# Mutating a minibinder against a DUF6036 protein

The target was a DUF6036 domain-containing protein from Saganbacteria.

Target sequence: MDYKKKIPVYLYYEDIFREMDEENIKYLLIGGVAVNLHGIPRATGDIDMLIAMEKKNVQKFVEITKKLGLKPKIPVQASDLADSKKLKEWKKEKNMQVFSFIHPDNPYITIDIMTENYISFEQAYKRRKKTKAWGINVSVASIPDLIKLKEISGRTQDLADIEALKKYGKK

Starting binder, 67 residues: DIEDDLFEIYEILKEMMKKVEEIMKSYPGEDSEAARYGKKIYRYLFSLQFMVPRLYPEYERERRRRR

Predicted starting complex, target first:
Amino acid sequence: MDYKKKIPVYLYYEDIFREMDEENIKYLLIGGVAVNLHGIPRATGDIDMLIAMEKKNVQKFVEITKKLGLKPKIPVQASDLADSKKLKEWKKEKNMQVFSFIHPDNPYITIDIMTENYISFEQAYKRRKKTKAWGINVSVASIPDLIKLKEISGRTQDLADIEALKKYGKK
Amino acid sequence: DIEDDLFEIYEILKEMMKKVEEIMKSYPGEDSEAARYGKKIYRYLFSLQFMVPRLYPEYERERRRRR
Repeated sequence: MDYKKKIPVYLYYEDIFREMDEENIKYLLIGGVAVNLHGIPRATGDIDMLIAMEKKNVQKFVEITKKLGLKPKIPVQASDLADSKKLKEWKKEKNMQVFSFIHPDNPYITIDIMTENYISFEQAYKRRKKTKAWGINVSVASIPDLIKLKEISGRTQDLADIEALKKYGKK
Repeated sequence: DIEDDLFEIYEILKEMMKKVEEIMKSYPGEDSEAARYGKKIYRYLFSLQFMVPRLYPEYERERRRRR
């Protein structure tokens, strides 16, 4: 079969990665997607990431979310992610450690931005794994950093991921 | 060539995800058995897309060029 003439199927989340690559967003994939990119199959319902919290980087990310029709999961403005005063209020008043986005037309995968600094972003970014998804460059937390983040959260899935990363994960 | 094959695999996975979504939207309420299993299947198919690059890793392309 000559598939070269087929019209490509649109996947909403592919454009998130394409736009981040094109706009040179500084970010690190973590969580289940990072586990998958390190060679360990398991289902995930989230795209979890850290981003550099520098104002210009966050503002560019927010513009991507607007371009792609992504909405915050709670009643806040996407631009609030770039407002350090509002983030401090949310962490204190709302116990908000993750800023989440969802696409209203395809709500099956959540995009989660971790707002707590459990590890140094700058140092973890230097150790990042660069790889590809859909032919697009993606930045992935290193195995040691991913394990550190999962040890901090300590949920049952995180412990299973740690064991798999230690035994089967590839650098 | 292998890169065309990888692209085809991505497209097949996306077609499967679209079909699962259509089935889920055919059933009322998020508590239906079809919606619950559909969401699980959708997430497995989504996750598999991040495994596709392992079928032809960068170091294998480099080794082949040296030969």

All structures and binding outcomes here were predicted by computer, and none was measured.

## Trial 1

The predicted verdict on K14F, P53Y and Y59Q was a badly impaired binder. In the starting design, binder K14 formed a salt bridge with target E14 and hydrogen-bonded to the backbone of target V9. Phenylalanine's side chain can do neither, which may explain the result, although the variant could not be placed reliably enough to tell.

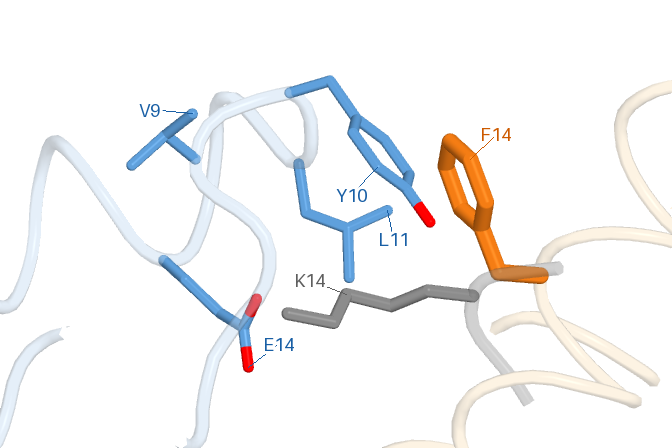
Binder K14F beside target V9, L11 and E14, with the old side chain gray, the new one orange and target residues blue. Throughout, dashed lines are the polar contacts of just the one model drawn; the text goes by what most predictions agree on, which may be fewer bonds.

## Trial 2

When edited by E8N, M24I, F46M and Y59T, the binder was expected to bind far less strongly. No dependable complex emerged. Binder F46 had nestled among target Y13, T44, I47 and I109, where a flexible methionine might replace a flat ring poorly. However, binder E8 and M24 had also touched the target, at Y3 and Y108 respectively.

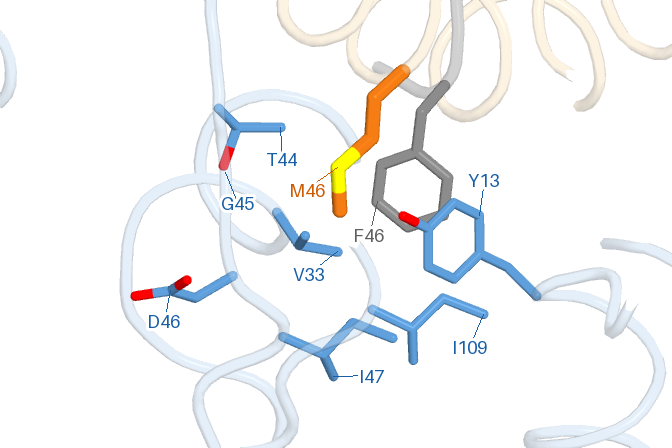
Binder F46M among target Y13, T44, I47 and I109.

## Trial 3

The predicted effect of E11R, K14L and F46L was much weaker binding. Again the binder found no convincing position. It had given up the ring at 46 and the salt-bridging lysine at 14, while reversing the charge of its E11, a neighbor of target P8 and V9. Any of these could have mattered.

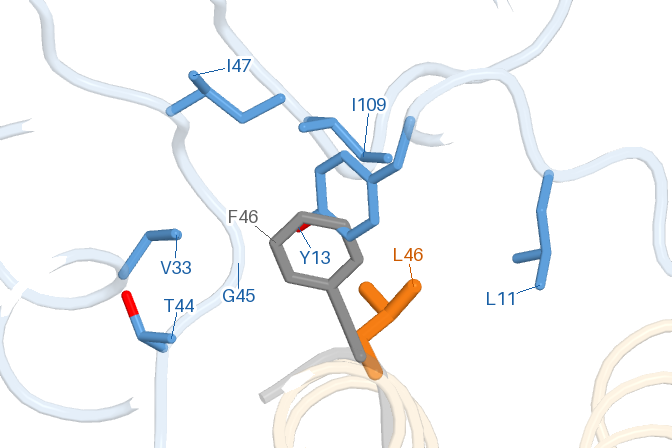
Binder F46L near target Y13, V33, I47 and I109.

## Trial 4

In silico, E15S, M51L and P57S raised affinity, and this variant became the running best. Binder L51 kept methionine's contacts with target N36, G39 and P41, though not I40. Binder S15 gave up a salt bridge to target K6, and position 57 made no lasting contact before or after.

Removing a proline from the second helix may have steadied it, since proline cannot donate a backbone hydrogen bond. The contacts alone did not explain the gain.

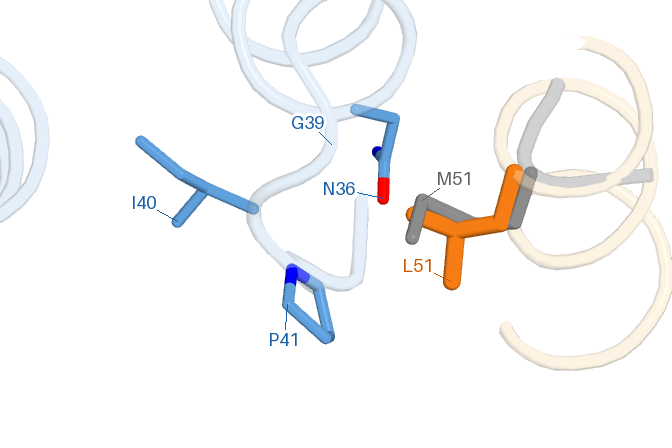
Binder M51L beside target N36, G39, I40 and P41.

## Trial 5

K18V, M24L, R43E and P53I seemed to enhance predicted affinity, and all were carried forward. Binder P53 had rested against target K132 and A133, whereas I53 reached target L37 and A133, plausibly a better hydrophobic fit that also removed another helical proline.

Binder L24 stayed on target Y108, and V18 only grazed target V9 and L11. Binder E43 lay against target T44 and G45, without arginine's hydrogen bond to the target Y108 backbone. No single mutation could be credited.

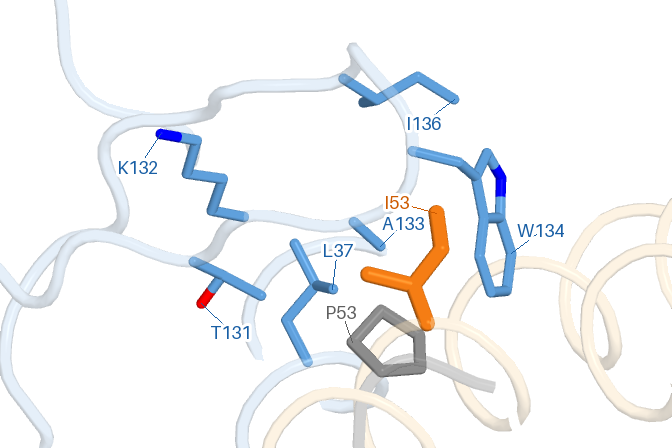
Binder P53I near target L37, K132 and A133.

## Trial 6

Where Y10H, E11Y, E21I and E43D were made, computed affinity fell sharply. Binder Y10 had hydrogen-bonded to target E14 and leaned on target W134 and I136, a span that the smaller histidine might not cover. Isoleucine also could not keep binder E21's hydrogen bond to target N106. Without a trustworthy complex, the cause stayed open.

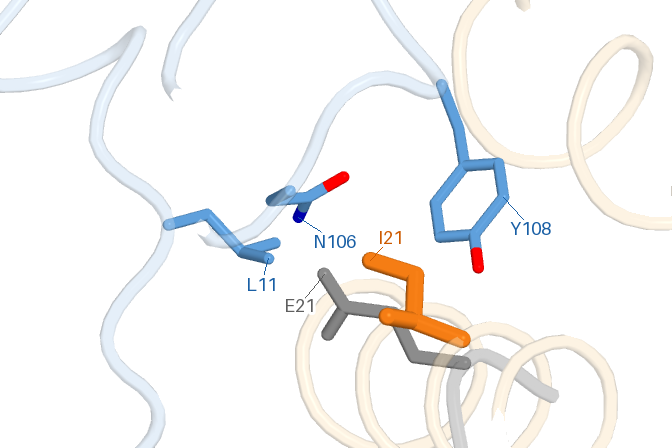
Binder E21I, overlaid on the earlier design's pose, near target L11, N106 and Y108.

## Trial 7

For L6F, R54E and R61Q, the predicted verdict was a roughly equivalent binder, so the running best stood. Binder R54 had hydrogen-bonded to the backbone of target L37 and H38, but sat near the similarly charged target K129. Glutamate traded those bonds for a salt bridge to that lysine, perhaps an even exchange. Binder F6 touched target W134, as leucine had, and Q61 moved away from a like-charge pairing with target K129.

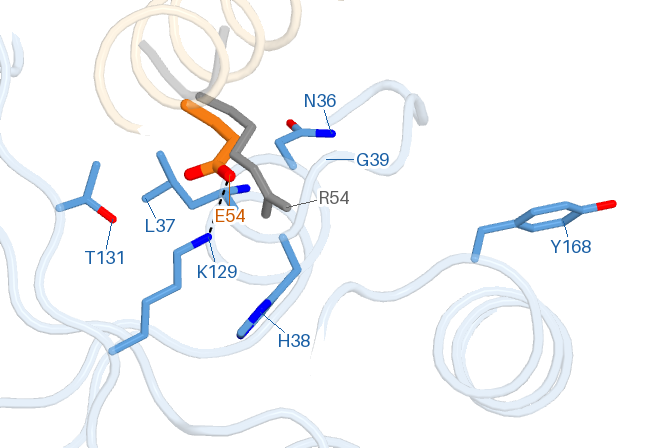
Binder R54E near target L37, H38 and K129.

## Trial 8

With F7Y, R54M and S57W, the binder was expected to bind less strongly. Binder Y7 remained on target W134. Binder M54 lost arginine's backbone hydrogen bonds but spread across target L37, H38, G39 and K170, while W57 gained hydrogen bonds to target T131 and the K132 backbone. Elsewhere, binder Y10 left target I136 and binder Y56 left target A133, so the new bulk may have disturbed the surrounding fit.

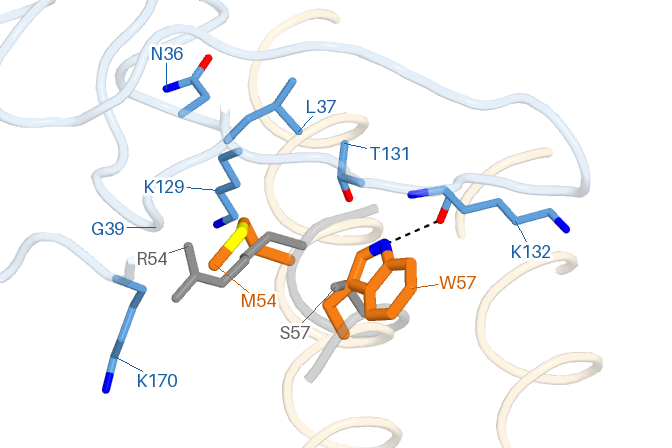
Binder R54M and S57W near target L37, T131, K132 and K170.

## Trial 9

The likely effect of Y10R, K25G, F46M and R54N was weaker modeled binding. Binder R10 formed a salt bridge with target E14, but lost target I136 and approached the positive target R18. Binder M46 kept most of the ring's neighbors, though not target V33, and N54 hydrogen-bonded to target K129. The new polar contacts perhaps failed to repay the loss of two aromatic rings, and glycine at 25 may have loosened the first helix.

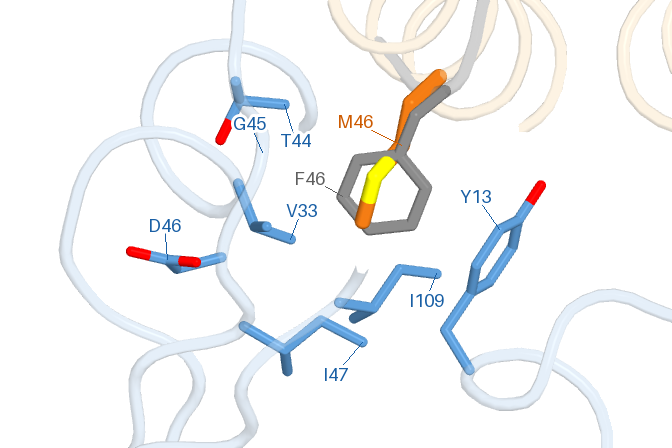
Binder F46M among target Y13, V33, T44, I47 and I109.

## Trial 10

In silico, E21T, F46K and S47E lowered affinity greatly, leaving no credible complex. Binder S47 had hydrogen-bonded to target N36 and the backbone of target R42 and T44, a snug site probably too small for glutamate. Lysine at 46 would have put a charge in a largely hydrophobic pocket, and threonine shortened the side chain that had reached target N106 and Y108.

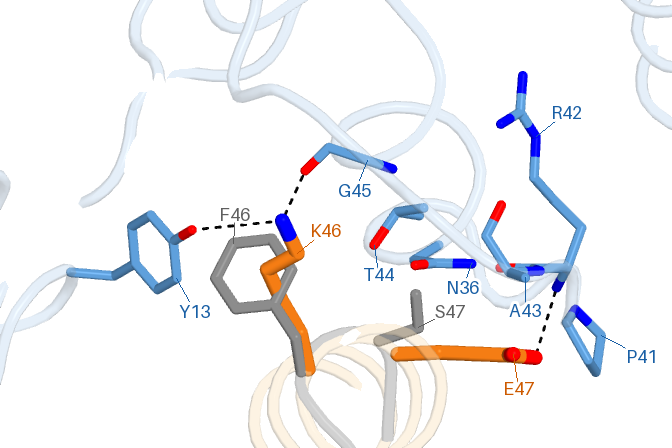
Binder F46K and S47E near target Y13, N36, R42 and T44.

## Trial 11

E21L, R54A and R61D seemed to enhance predicted affinity, giving a new running best. Binder L21 exchanged a hydrogen bond to target N106 for contact with target V9, while staying on target Y108. Binder A54 simply touched target L37, and D61 had no persistent partner.

Both arginines had sat near target K129, so relief of repulsion may have helped. Their removal in trial 7 had brought no net gain, however, which suggested a role for leucine or the compact alanine.

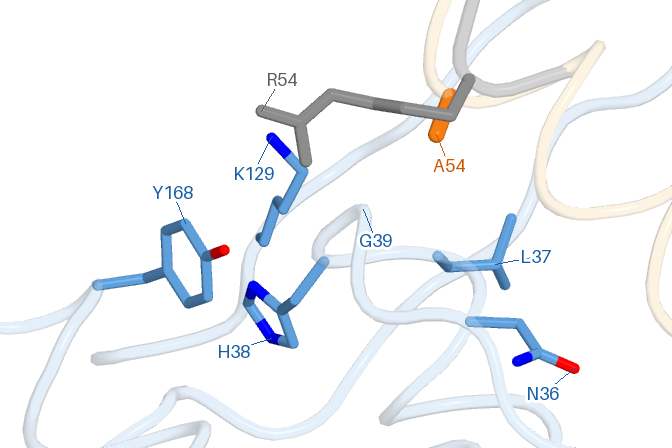
Binder R54A near target L37, H38 and K129.

## Trial 12

Where E3R, F7W, L21M and L51F were made, computed affinity slipped. Binder M21 lost target V9, touching target Y10 and Y108 instead, and binder F51 lost target N36. Leucine's shape may have suited both sites better. Binder W7 added target A133 to its contact with target W134, while R3 made no lasting contact.

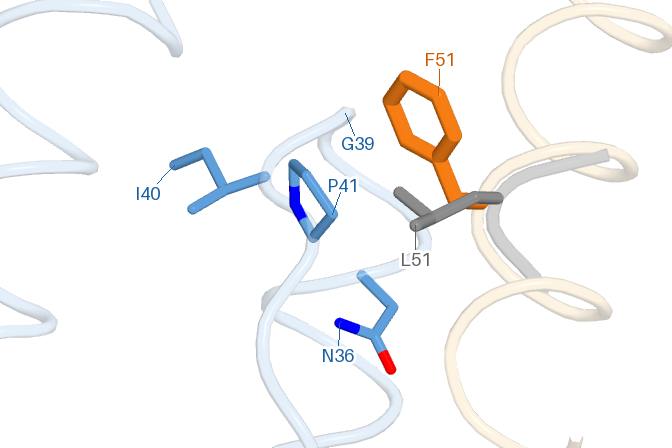
Binder L51F beside target N36, G39 and P41.

## Trial 13

The predicted verdict on L6I, P28S, F46T and S47W was a severely impaired binder. Binder T46 only brushed target T44, largely vacating the pocket that phenylalanine had filled. Binder W47 lay against target N36, P41 and R42 without any of serine's hydrogen bonds. These losses were the likeliest causes, since binder I6 still met target W134 and position 28 remained uninvolved.

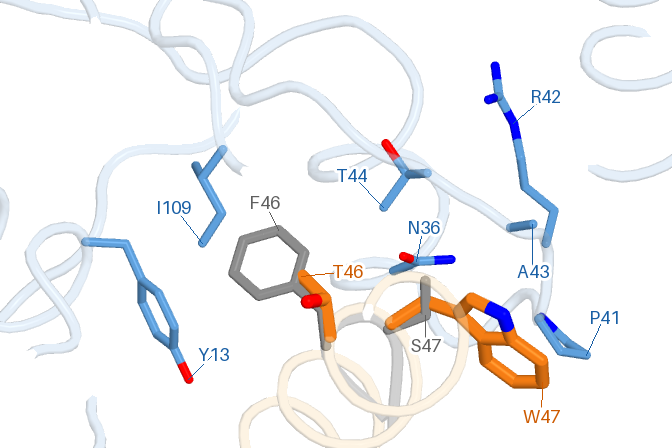
Binder S47W and F46T near target Y13, N36, R42 and T44.

## Trial 14

Once edited by F7Y, Y27F and F50M, the binder was expected to bind about as strongly, and the mutations were not kept. Binder M50 retained target Y13, V33 and L37, exchanging target F17 for N36, so this site apparently accepted a nonaromatic hydrophobe. Binder Y7 stayed on target W134, and position 27 still had no regular partner.

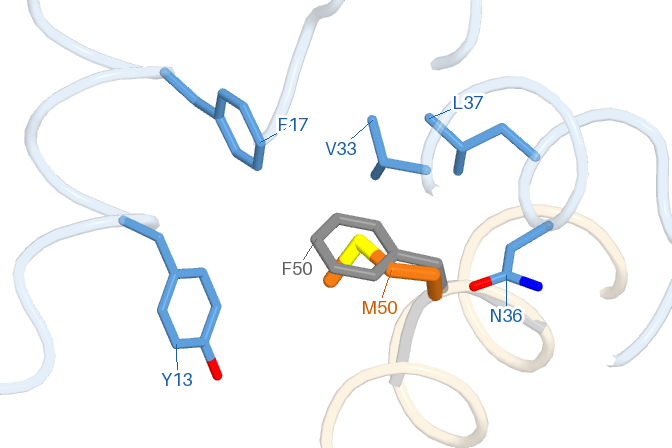
Binder F50M among target Y13, F17, V33, N36 and L37.

## Trial 15

The predicted effect of L6E, L24I and F46I was far weaker binding, and the binder shifted on the target. Of phenylalanine's partners, binder I46 kept only target Y13, suggesting that hydrophobicity alone could not fill this pocket. Binder E6 lost target W134, as did the neighboring F7, while I24 remained on target Y108.

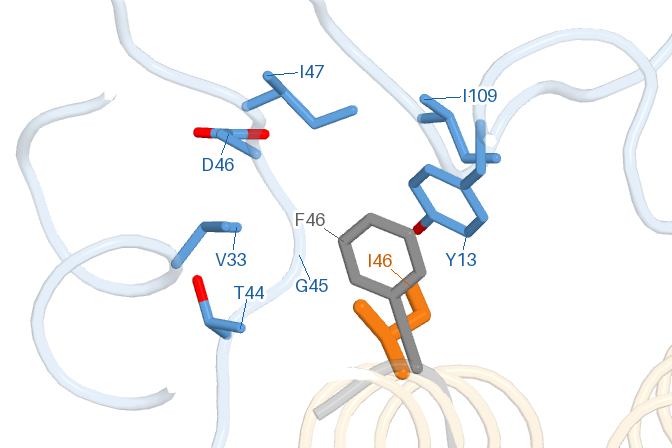
Binder F46I near target Y13, V33, T44 and I47.

## Trial 16

In silico, E3K, L24F, A54I and S57D lowered affinity substantially, again with a shifted binder. Binder F24 only skimmed target Y108, and K3 lost glutamate's faint contact with target W134. Binder I54 reached target T131 as well as L37, and D57 rested against target K132. The larger side chains may have pushed the helices out of place, as binder F7 left target W134 and binder M17 left target L11.

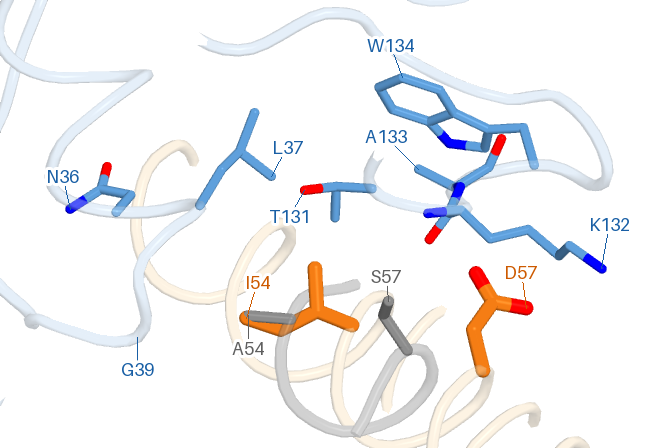
Binder A54I and S57D near target L37, T131 and K132.

## What the predictions favor

The overall best was the trial 11 design, carrying E15S, K18V, E21L, M24L, R43E, M51L, P53I, R54A, P57S and R61D. Its predicted binding was far better than the start's, and its interface was modeled with confidence.

Final binder: DIEDDLFEIYEILKSMMVKVLEILKSYPGEDSEAARYGKKIYEYLFSLQFLVIALYSEYEDERRRRR

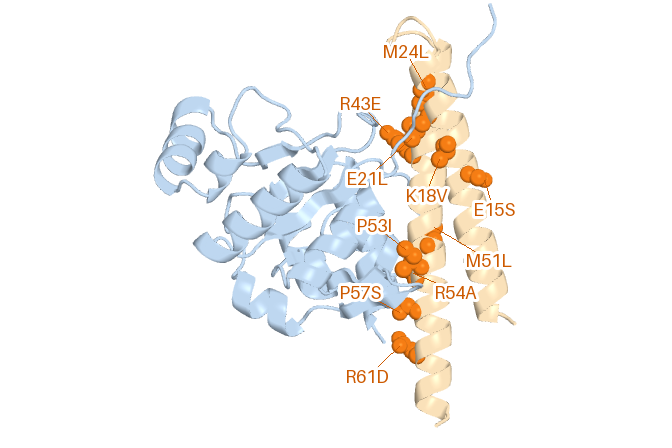
The final complex, with the target pale blue, the binder pale orange and side chains that differ from the start as orange spheres.

Since mutations always came in groups, these preferences are inferences. On the binder's second helix, the predictions favor phenylalanine at 46, filling the pocket of target Y13, V33, T44 and I47, and a small serine at 47, bonding to target N36 and the R42 and T44 backbone. Every variant that replaced either fared worse. Binder position 50 suits a sizable hydrophobe, either phenylalanine or methionine. The favored neighbors are leucine at 51 against target P41, then isoleucine at 53 and alanine at 54 against target L37.

On the binder's first helix, the predictions favor hydrophobic residues at 6 and 7 against target W134, Y10 and K14 to engage target E14, and leucines at 21 and 24 against target Y108.

They argue against charge at binder positions 46 and 47, glutamate at 6, bulk at 47, 54 and 57, and prolines at 53 and 57.